Student: The target is an MliC family protein from an unclassified Pseudoalteromonas: MTKGLFLAIPAALILSACNELPKTQEGNAAINYHCDSGAVFSVRIDAESATLTLGLATHTLIGERAASGAKYSNEELTFWGKGDNSILMLNDETWQCQRSD

The starting antibody Fv, numbered sequentially along each chain, is: VH: EVQLVESGGGLVQPGGSLRLSCAASGFTFSDYQMNWVRQAPGKGLEWVGEIRDKFYRYTTHYAESVKGRFTISRDDSKNSLYLQMNSLKTEDTAVYYCARLGPNAYESENEEDYGGPWGQGTTVTVSS VL: DIVMTQTPLSLSVTPGQPASISCKSSQSFGNPMEGKNFNWVLQKPGQSPQRLIYEISNRVSGVPDRFSGSGSGTDFTLKISRVEAEDVGVYYCMQEIDVITFGQGTKLEIK

Tutor: All structures and binding outcomes here are computed, not measured.

Student: What is the predicted effect of light Asn31Tyr on binding?

Tutor: Decline. The asparagine rests against target Ile87, whereas tyrosine only grazes target Gln96, and heavy Glu50 and Glu109 lose packing too. The ring may fit poorly here. The starting design remains our baseline.

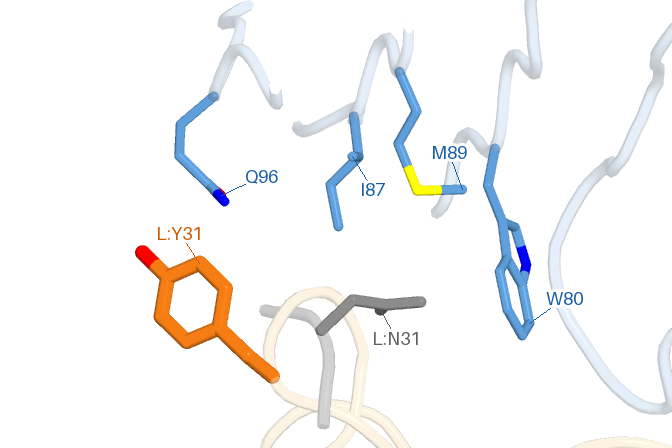
Light Asn31Tyr, old side chain gray and new orange, with target Trp80, Ile87, Met89 and Gln96 in blue. The close-ups each come from a single predicted structure, whose polar contacts are dashed; the text goes by what most predictions agree on, which may be fewer bonds.

Student: We're deciding which designs to keep, so should heavy Ala105Val bind worse than the baseline?

Tutor: No, it is predicted to bind better. In CDR-H3, alanine touches target Gly69. Valine instead reaches target Ile31, Ala70 and Gly81, and its backbone hydrogen-bonds to target Arg99. Its extra methyl groups probably fill a nonpolar space. This becomes the baseline.

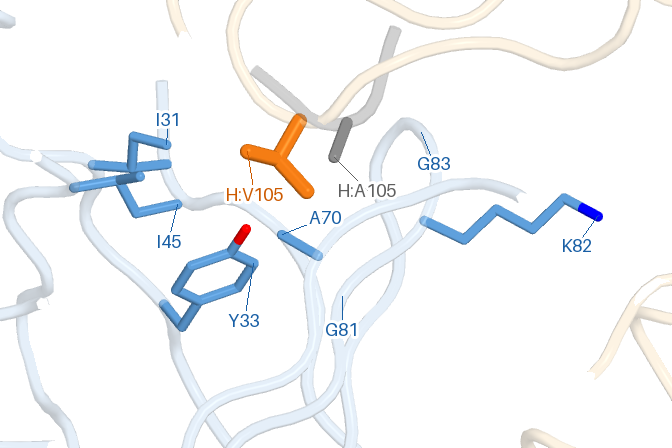
Heavy Ala105Val with target Ile31, Ile45, Ala70 and Gly81.

Student: Light Asp98Ser would impair recognition of the target. True?

Tutor: Not true; predicted recognition stays steady. This CDR-L3 position loses its salt bridge to target Arg65 but still lies against it and keeps a backbone hydrogen bond with target Ala67. The charge seems dispensable, and the baseline stands.

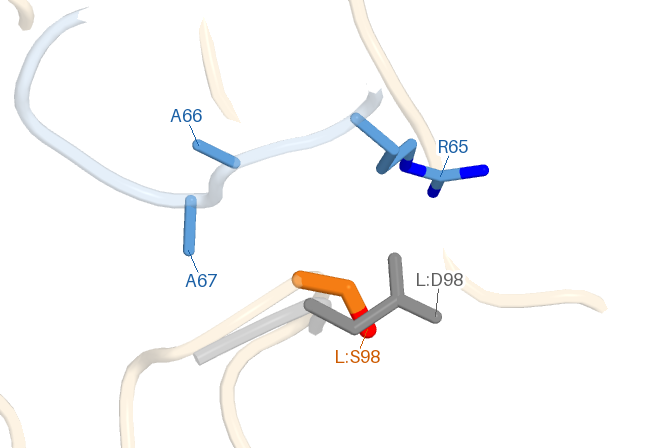
Light Asp98Ser with target Arg65, Ala66 and Ala67.

Student: Is light Glu96Tyr a swap I'd regret ordering?

Tutor: Probably; predicted binding gets far worse. The CDR-L3 glutamate forms a salt bridge with target Lys82. The tyrosine design has no reliable placement, so blaming lost charge or added bulk is only an inference.

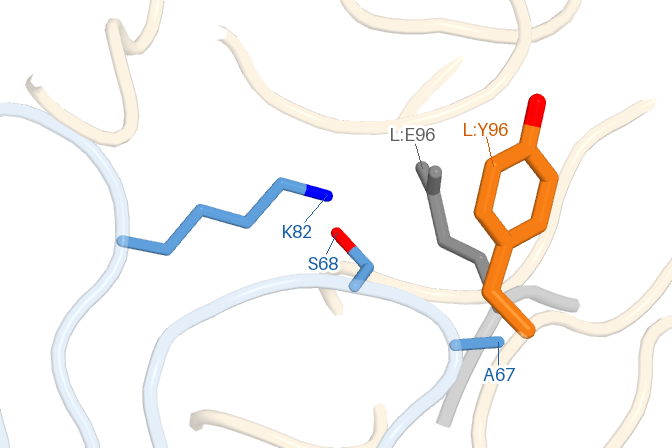
Light Glu96Tyr with target Ala67, Ser68 and Lys82.

Student: Briefly, what does heavy Glu50Arg + light Ile97Gln do to binding?

Tutor: A steep predicted decline. In CDR-H2, arginine keeps the contact with target Ala67 and adds a hydrogen bond to the target's Ala66 backbone. In CDR-L3, glutamine retains the backbone bond to Ala67 but loses isoleucine's packing against target Trp80. Either swap could be responsible.

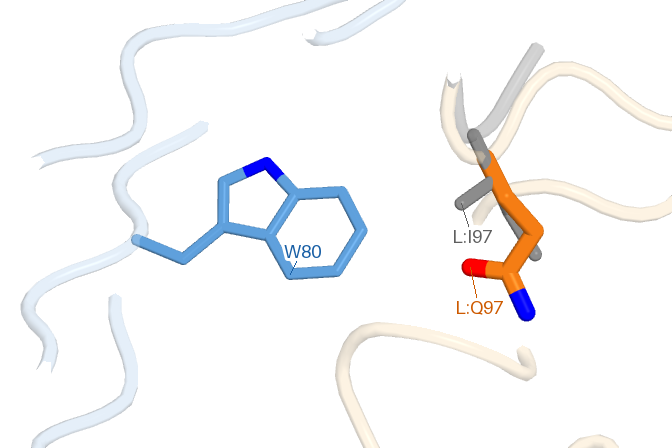
Light Ile97Gln with target Trp80.

Student: Should heavy Tyr56Asn bind worse than the baseline?

Tutor: Yes, it is predicted to be worse. The CDR-H2 tyrosine lies against target Ile45 and Ala70, while asparagine hydrogen-bonds to target Tyr72 instead. A small polar residue seems a poor match for that nonpolar patch.

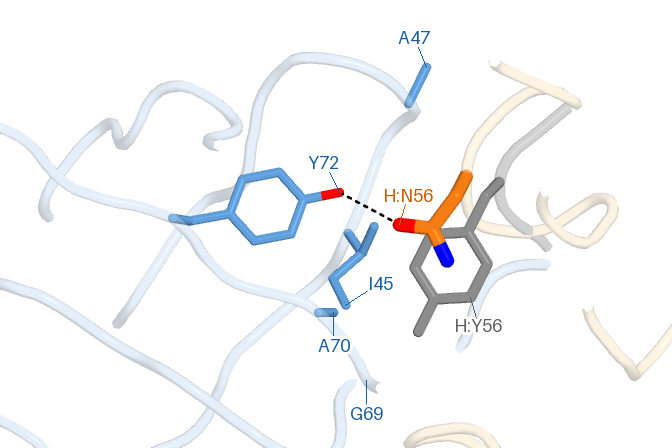
Heavy Tyr56Asn with target Ile45, Ala70 and Tyr72.

Student: Light Met33Val would impair recognition. True?

Tutor: True, predicted recognition suffers badly. This CDR-L1 methionine spreads across target Trp80, Gly81, Asn85, Ser86 and Ile87. With valine, no dependable complex emerges, perhaps because a short, branched side chain cannot span that surface.

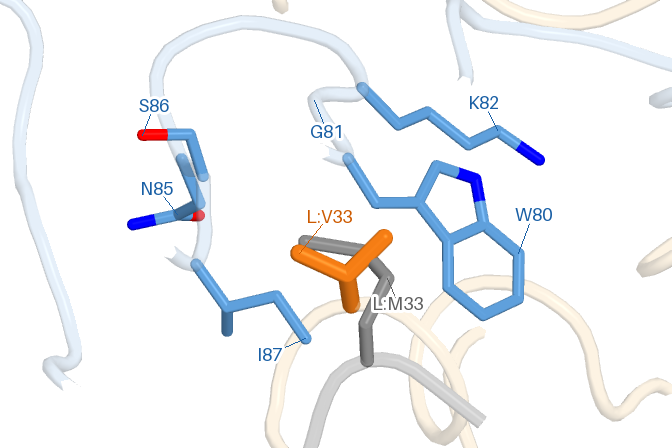
Light Met33Val with target Trp80, Asn85, Ser86 and Ile87.

Student: Would I regret ordering light Glu34Phe + light Asp98Tyr?

Tutor: Probably; computed binding is far worse. Light Glu34 in CDR-L1 leans on target Trp80, and light Asp98 engages target Arg65 and Ala67. With both aromatics, the antibody's position is uncertain, so contacts cannot explain the loss or single out a swap.

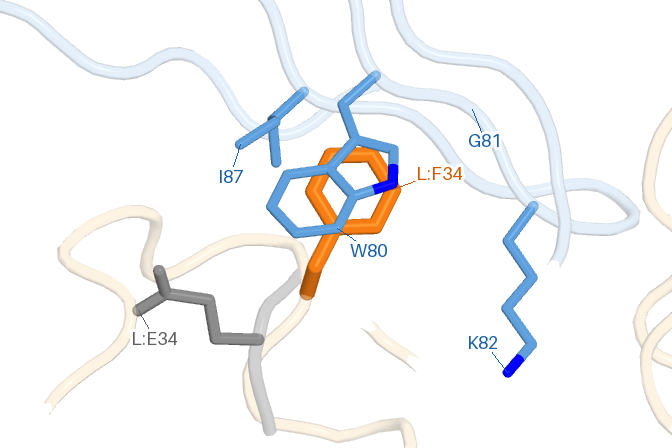
Light Glu34Phe, laid onto the earlier design's pose, with target Trp80, Gly81, Lys82 and Ile87.

Student: What is your prediction for heavy Arg52Gly?

Tutor: Decline. The CDR-H2 arginine hydrogen-bonds to the backbone of target Gly69, while glycine makes no lasting contact. Heavy Phe55 and Tyr56 also change partners, suggesting that the arginine helps position the loop.

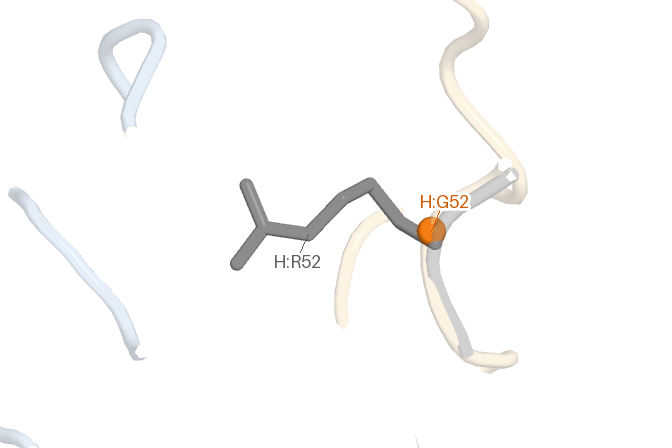
Heavy Arg52Gly, with the old binder laid onto the new pose.

Student: Should we expect light Ile97Met to bind worse than the baseline?

Tutor: Yes, far worse by prediction. Methionine still touches target Trp80, but the backbone hydrogen bond with target Ala67 disappears, as does light Asn31's contact with target Ile87. Isoleucine's shape may let it hold Trp80 and Ala67 at once.

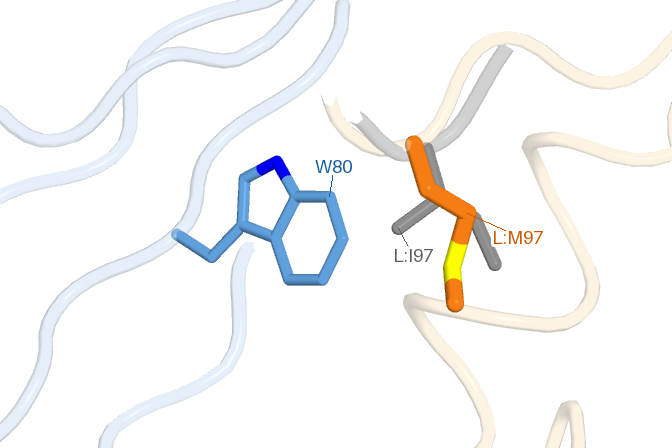
Light Ile97Met with target Trp80.

Student: True or false: light Met33Asn would impair recognition.

Tutor: True, predicted recognition falls sharply. As with valine, the complex is too uncertain to read. Both replacements are shorter than methionine, which suggests that the surface around target Trp80 and Ile87 needs its flexible, nonpolar reach.

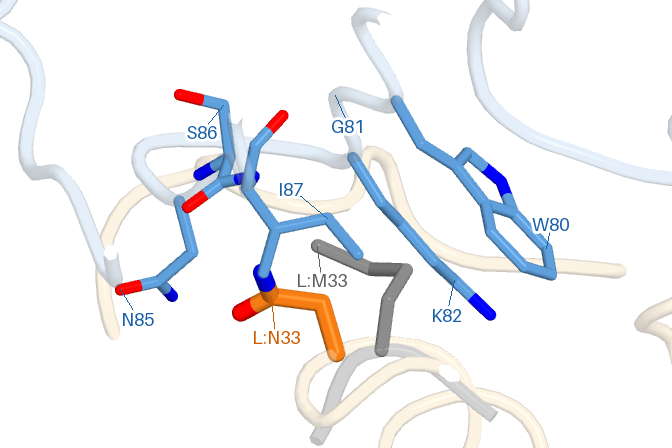
Light Met33Asn, laid onto the earlier design's pose, with target Trp80, Asn85, Ser86 and Ile87.

Student: Is heavy Pro103Asp something I'd regret, binding-wise?

Tutor: No, it improves predicted binding. The CDR-H3 proline touches target Gly83. Aspartate lies against target Lys82, and its backbone hydrogen-bonds to target Ser68 and Gly69. Replacing proline frees a backbone NH, and the negative charge plausibly suits the lysine. It joins heavy Ala105Val in the baseline.

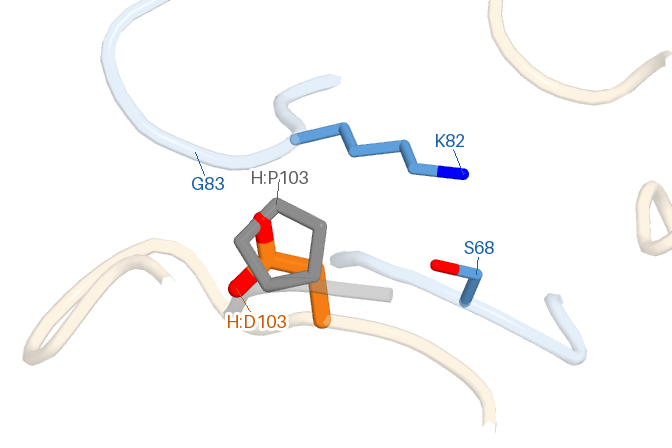
Heavy Pro103Asp with target Ser68, Lys82 and Gly83.

Student: What is the predicted consequence of light Asp98Ser on this baseline?

Tutor: None. Here aspartate makes only a backbone hydrogen bond with target Ala67. Serine trades that for contact with target Arg65, which light Val99 gives up. The baseline keeps aspartate.

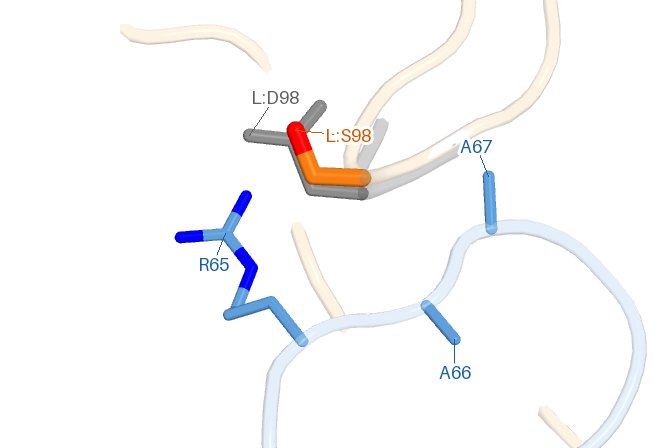
Light Asp98Ser beside target Arg65, Ala66 and Ala67.

Student: Should heavy Asp103Asn bind worse than the baseline?

Tutor: Yes, modelled binding is worse. Asparagine keeps the contacts with target Ser68, Gly69 and Lys82, even adding a hydrogen bond to Ser68, so lost contacts don't explain it. Since the two side chains are similarly shaped, the likely cause is the missing negative charge beside Lys82.

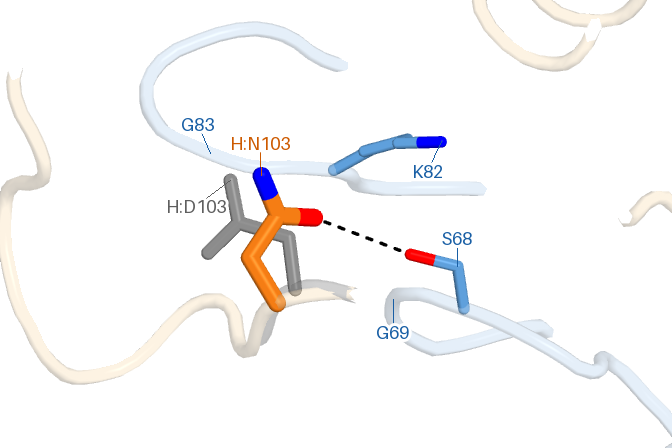
Heavy Asp103Asn with target Ser68, Gly69, Lys82 and Gly83.

Student: Heavy Glu109Ser + light Asp98Ser would impair recognition. True?

Tutor: Not true; predicted recognition is about the same. The CDR-H3 glutamate has no stable contact in this baseline, and its replacement only brushes target Gly83 and Asp84. Light Ser98 again exchanges target Ala67 for Arg65. Little seems at stake at either position, and the baseline stays.

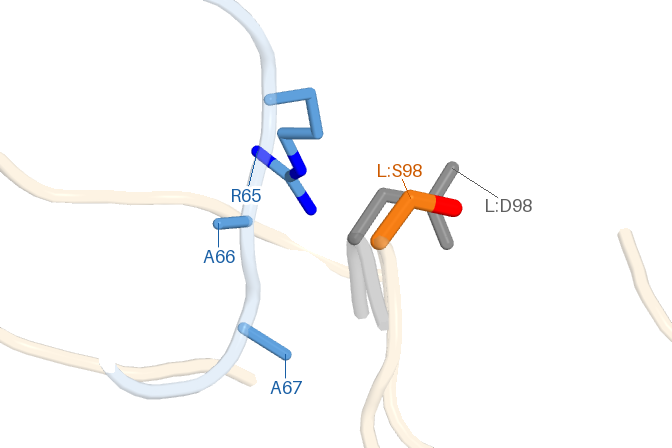
Light Asp98Ser near target Arg65, Ala66 and Ala67.

Student: Would I regret ordering heavy Tyr56Leu + heavy Ser108Arg?

Tutor: No, predicted binding improves. Leucine stays nonpolar but only skims the patch around target Ile45 and Ala70 where tyrosine packs. In CDR-H3, serine touches target Gly83, whereas arginine forms a salt bridge with target Asp84 and lies against target Arg99, despite their like charges. Heavy Asp103 also gains a salt bridge with target Lys82. These charge pairs may explain the gain, but neither swap is tested alone. Both enter the baseline.

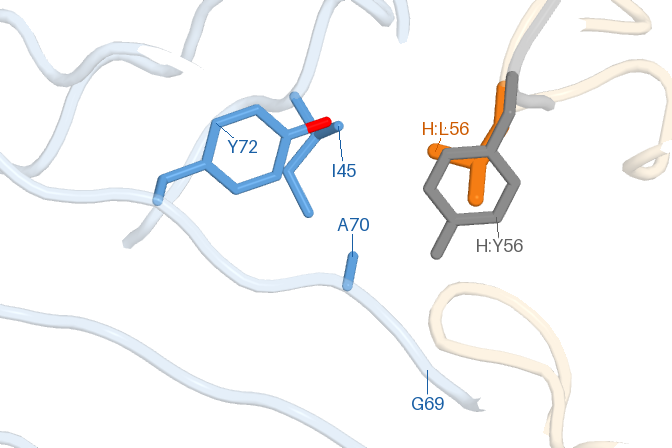
Heavy Tyr56Leu with target Ile45, Gly69, Ala70 and Tyr72.

Student: Describe the predicted binding consequence of heavy Arg57Lys.

Tutor: None. In CDR-H2, lysine keeps arginine's contact with target Ala47 but loses the salt bridge to target Asp46, which apparently contributes little. Arginine stays.

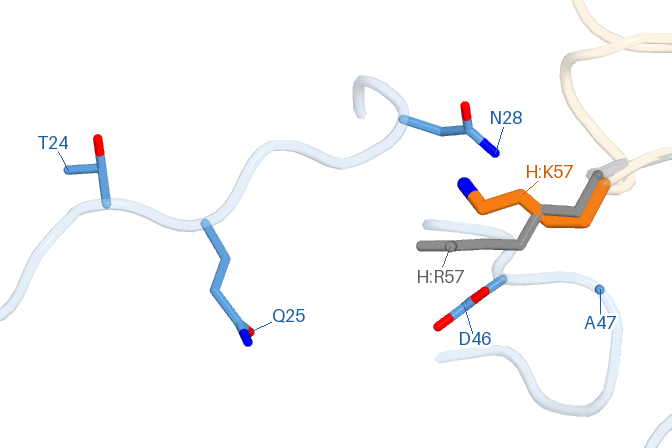
Heavy Arg57Lys with target Asn28, Asp46 and Ala47.

Student: Which design ranks best overall?

Tutor: The one with heavy Tyr56Leu + Pro103Asp + Ala105Val + Ser108Arg and an unchanged light chain. It is predicted to bind far better than the start, with a confidently modelled interface: VH: EVQLVESGGGLVQPGGSLRLSCAASGFTFSDYQMNWVRQAPGKGLEWVGEIRDKFLRYTTHYAESVKGRFTISRDDSKNSLYLQMNSLKTEDTAVYYCARLGDNVYERENEEDYGGPWGQGTTVTVSS VL: DIVMTQTPLSLSVTPGQPASISCKSSQSFGNPMEGKNFNWVLQKPGQSPQRLIYEISNRVSGVPDRFSGSGSGTDFTLKISRVEAEDVGVYYCMQEIDVITFGQGTKLEIK

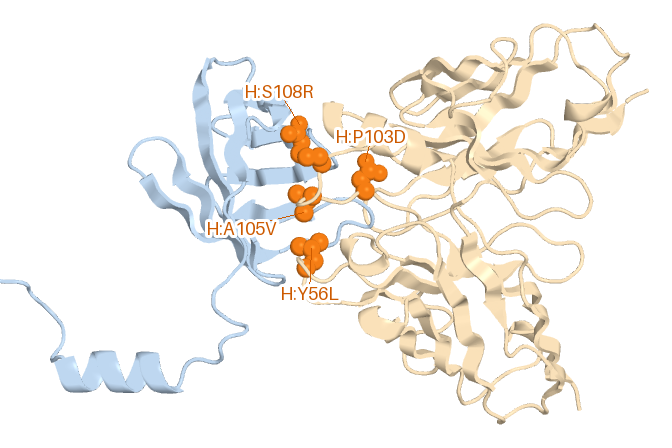
The whole final complex, target pale blue and binder pale orange, with side chains that differ from the start as orange spheres.

Student: So what does this target want from a binder?

Tutor: In CDR-H3, the predictions favor a negative charge at heavy 103 beside target Lys82, and nonpolar valine at heavy 105 against target Ile45, Ala70 and Gly81. They favor heavy Arg108, facing target Asp84, and nonpolar heavy Leu56 as a pair. They also favor keeping heavy Arg52 for bonding to the target backbone, light Glu96 for its charge near Lys82, long light Met33 across target Trp80 and Ile87, and branched light Ile97 between target Trp80 and Ala67.

They disfavor shortening light 33, placing tyrosine at light 31 or 96, reshaping light 97, putting glycine at heavy 52, or using asparagine at heavy 56 or 103. Heavy 57, heavy 109 and light 98 tolerate the modest swaps tried, so the charge pairing around target Lys82 appears to matter more than that at target Asp46 or Arg65.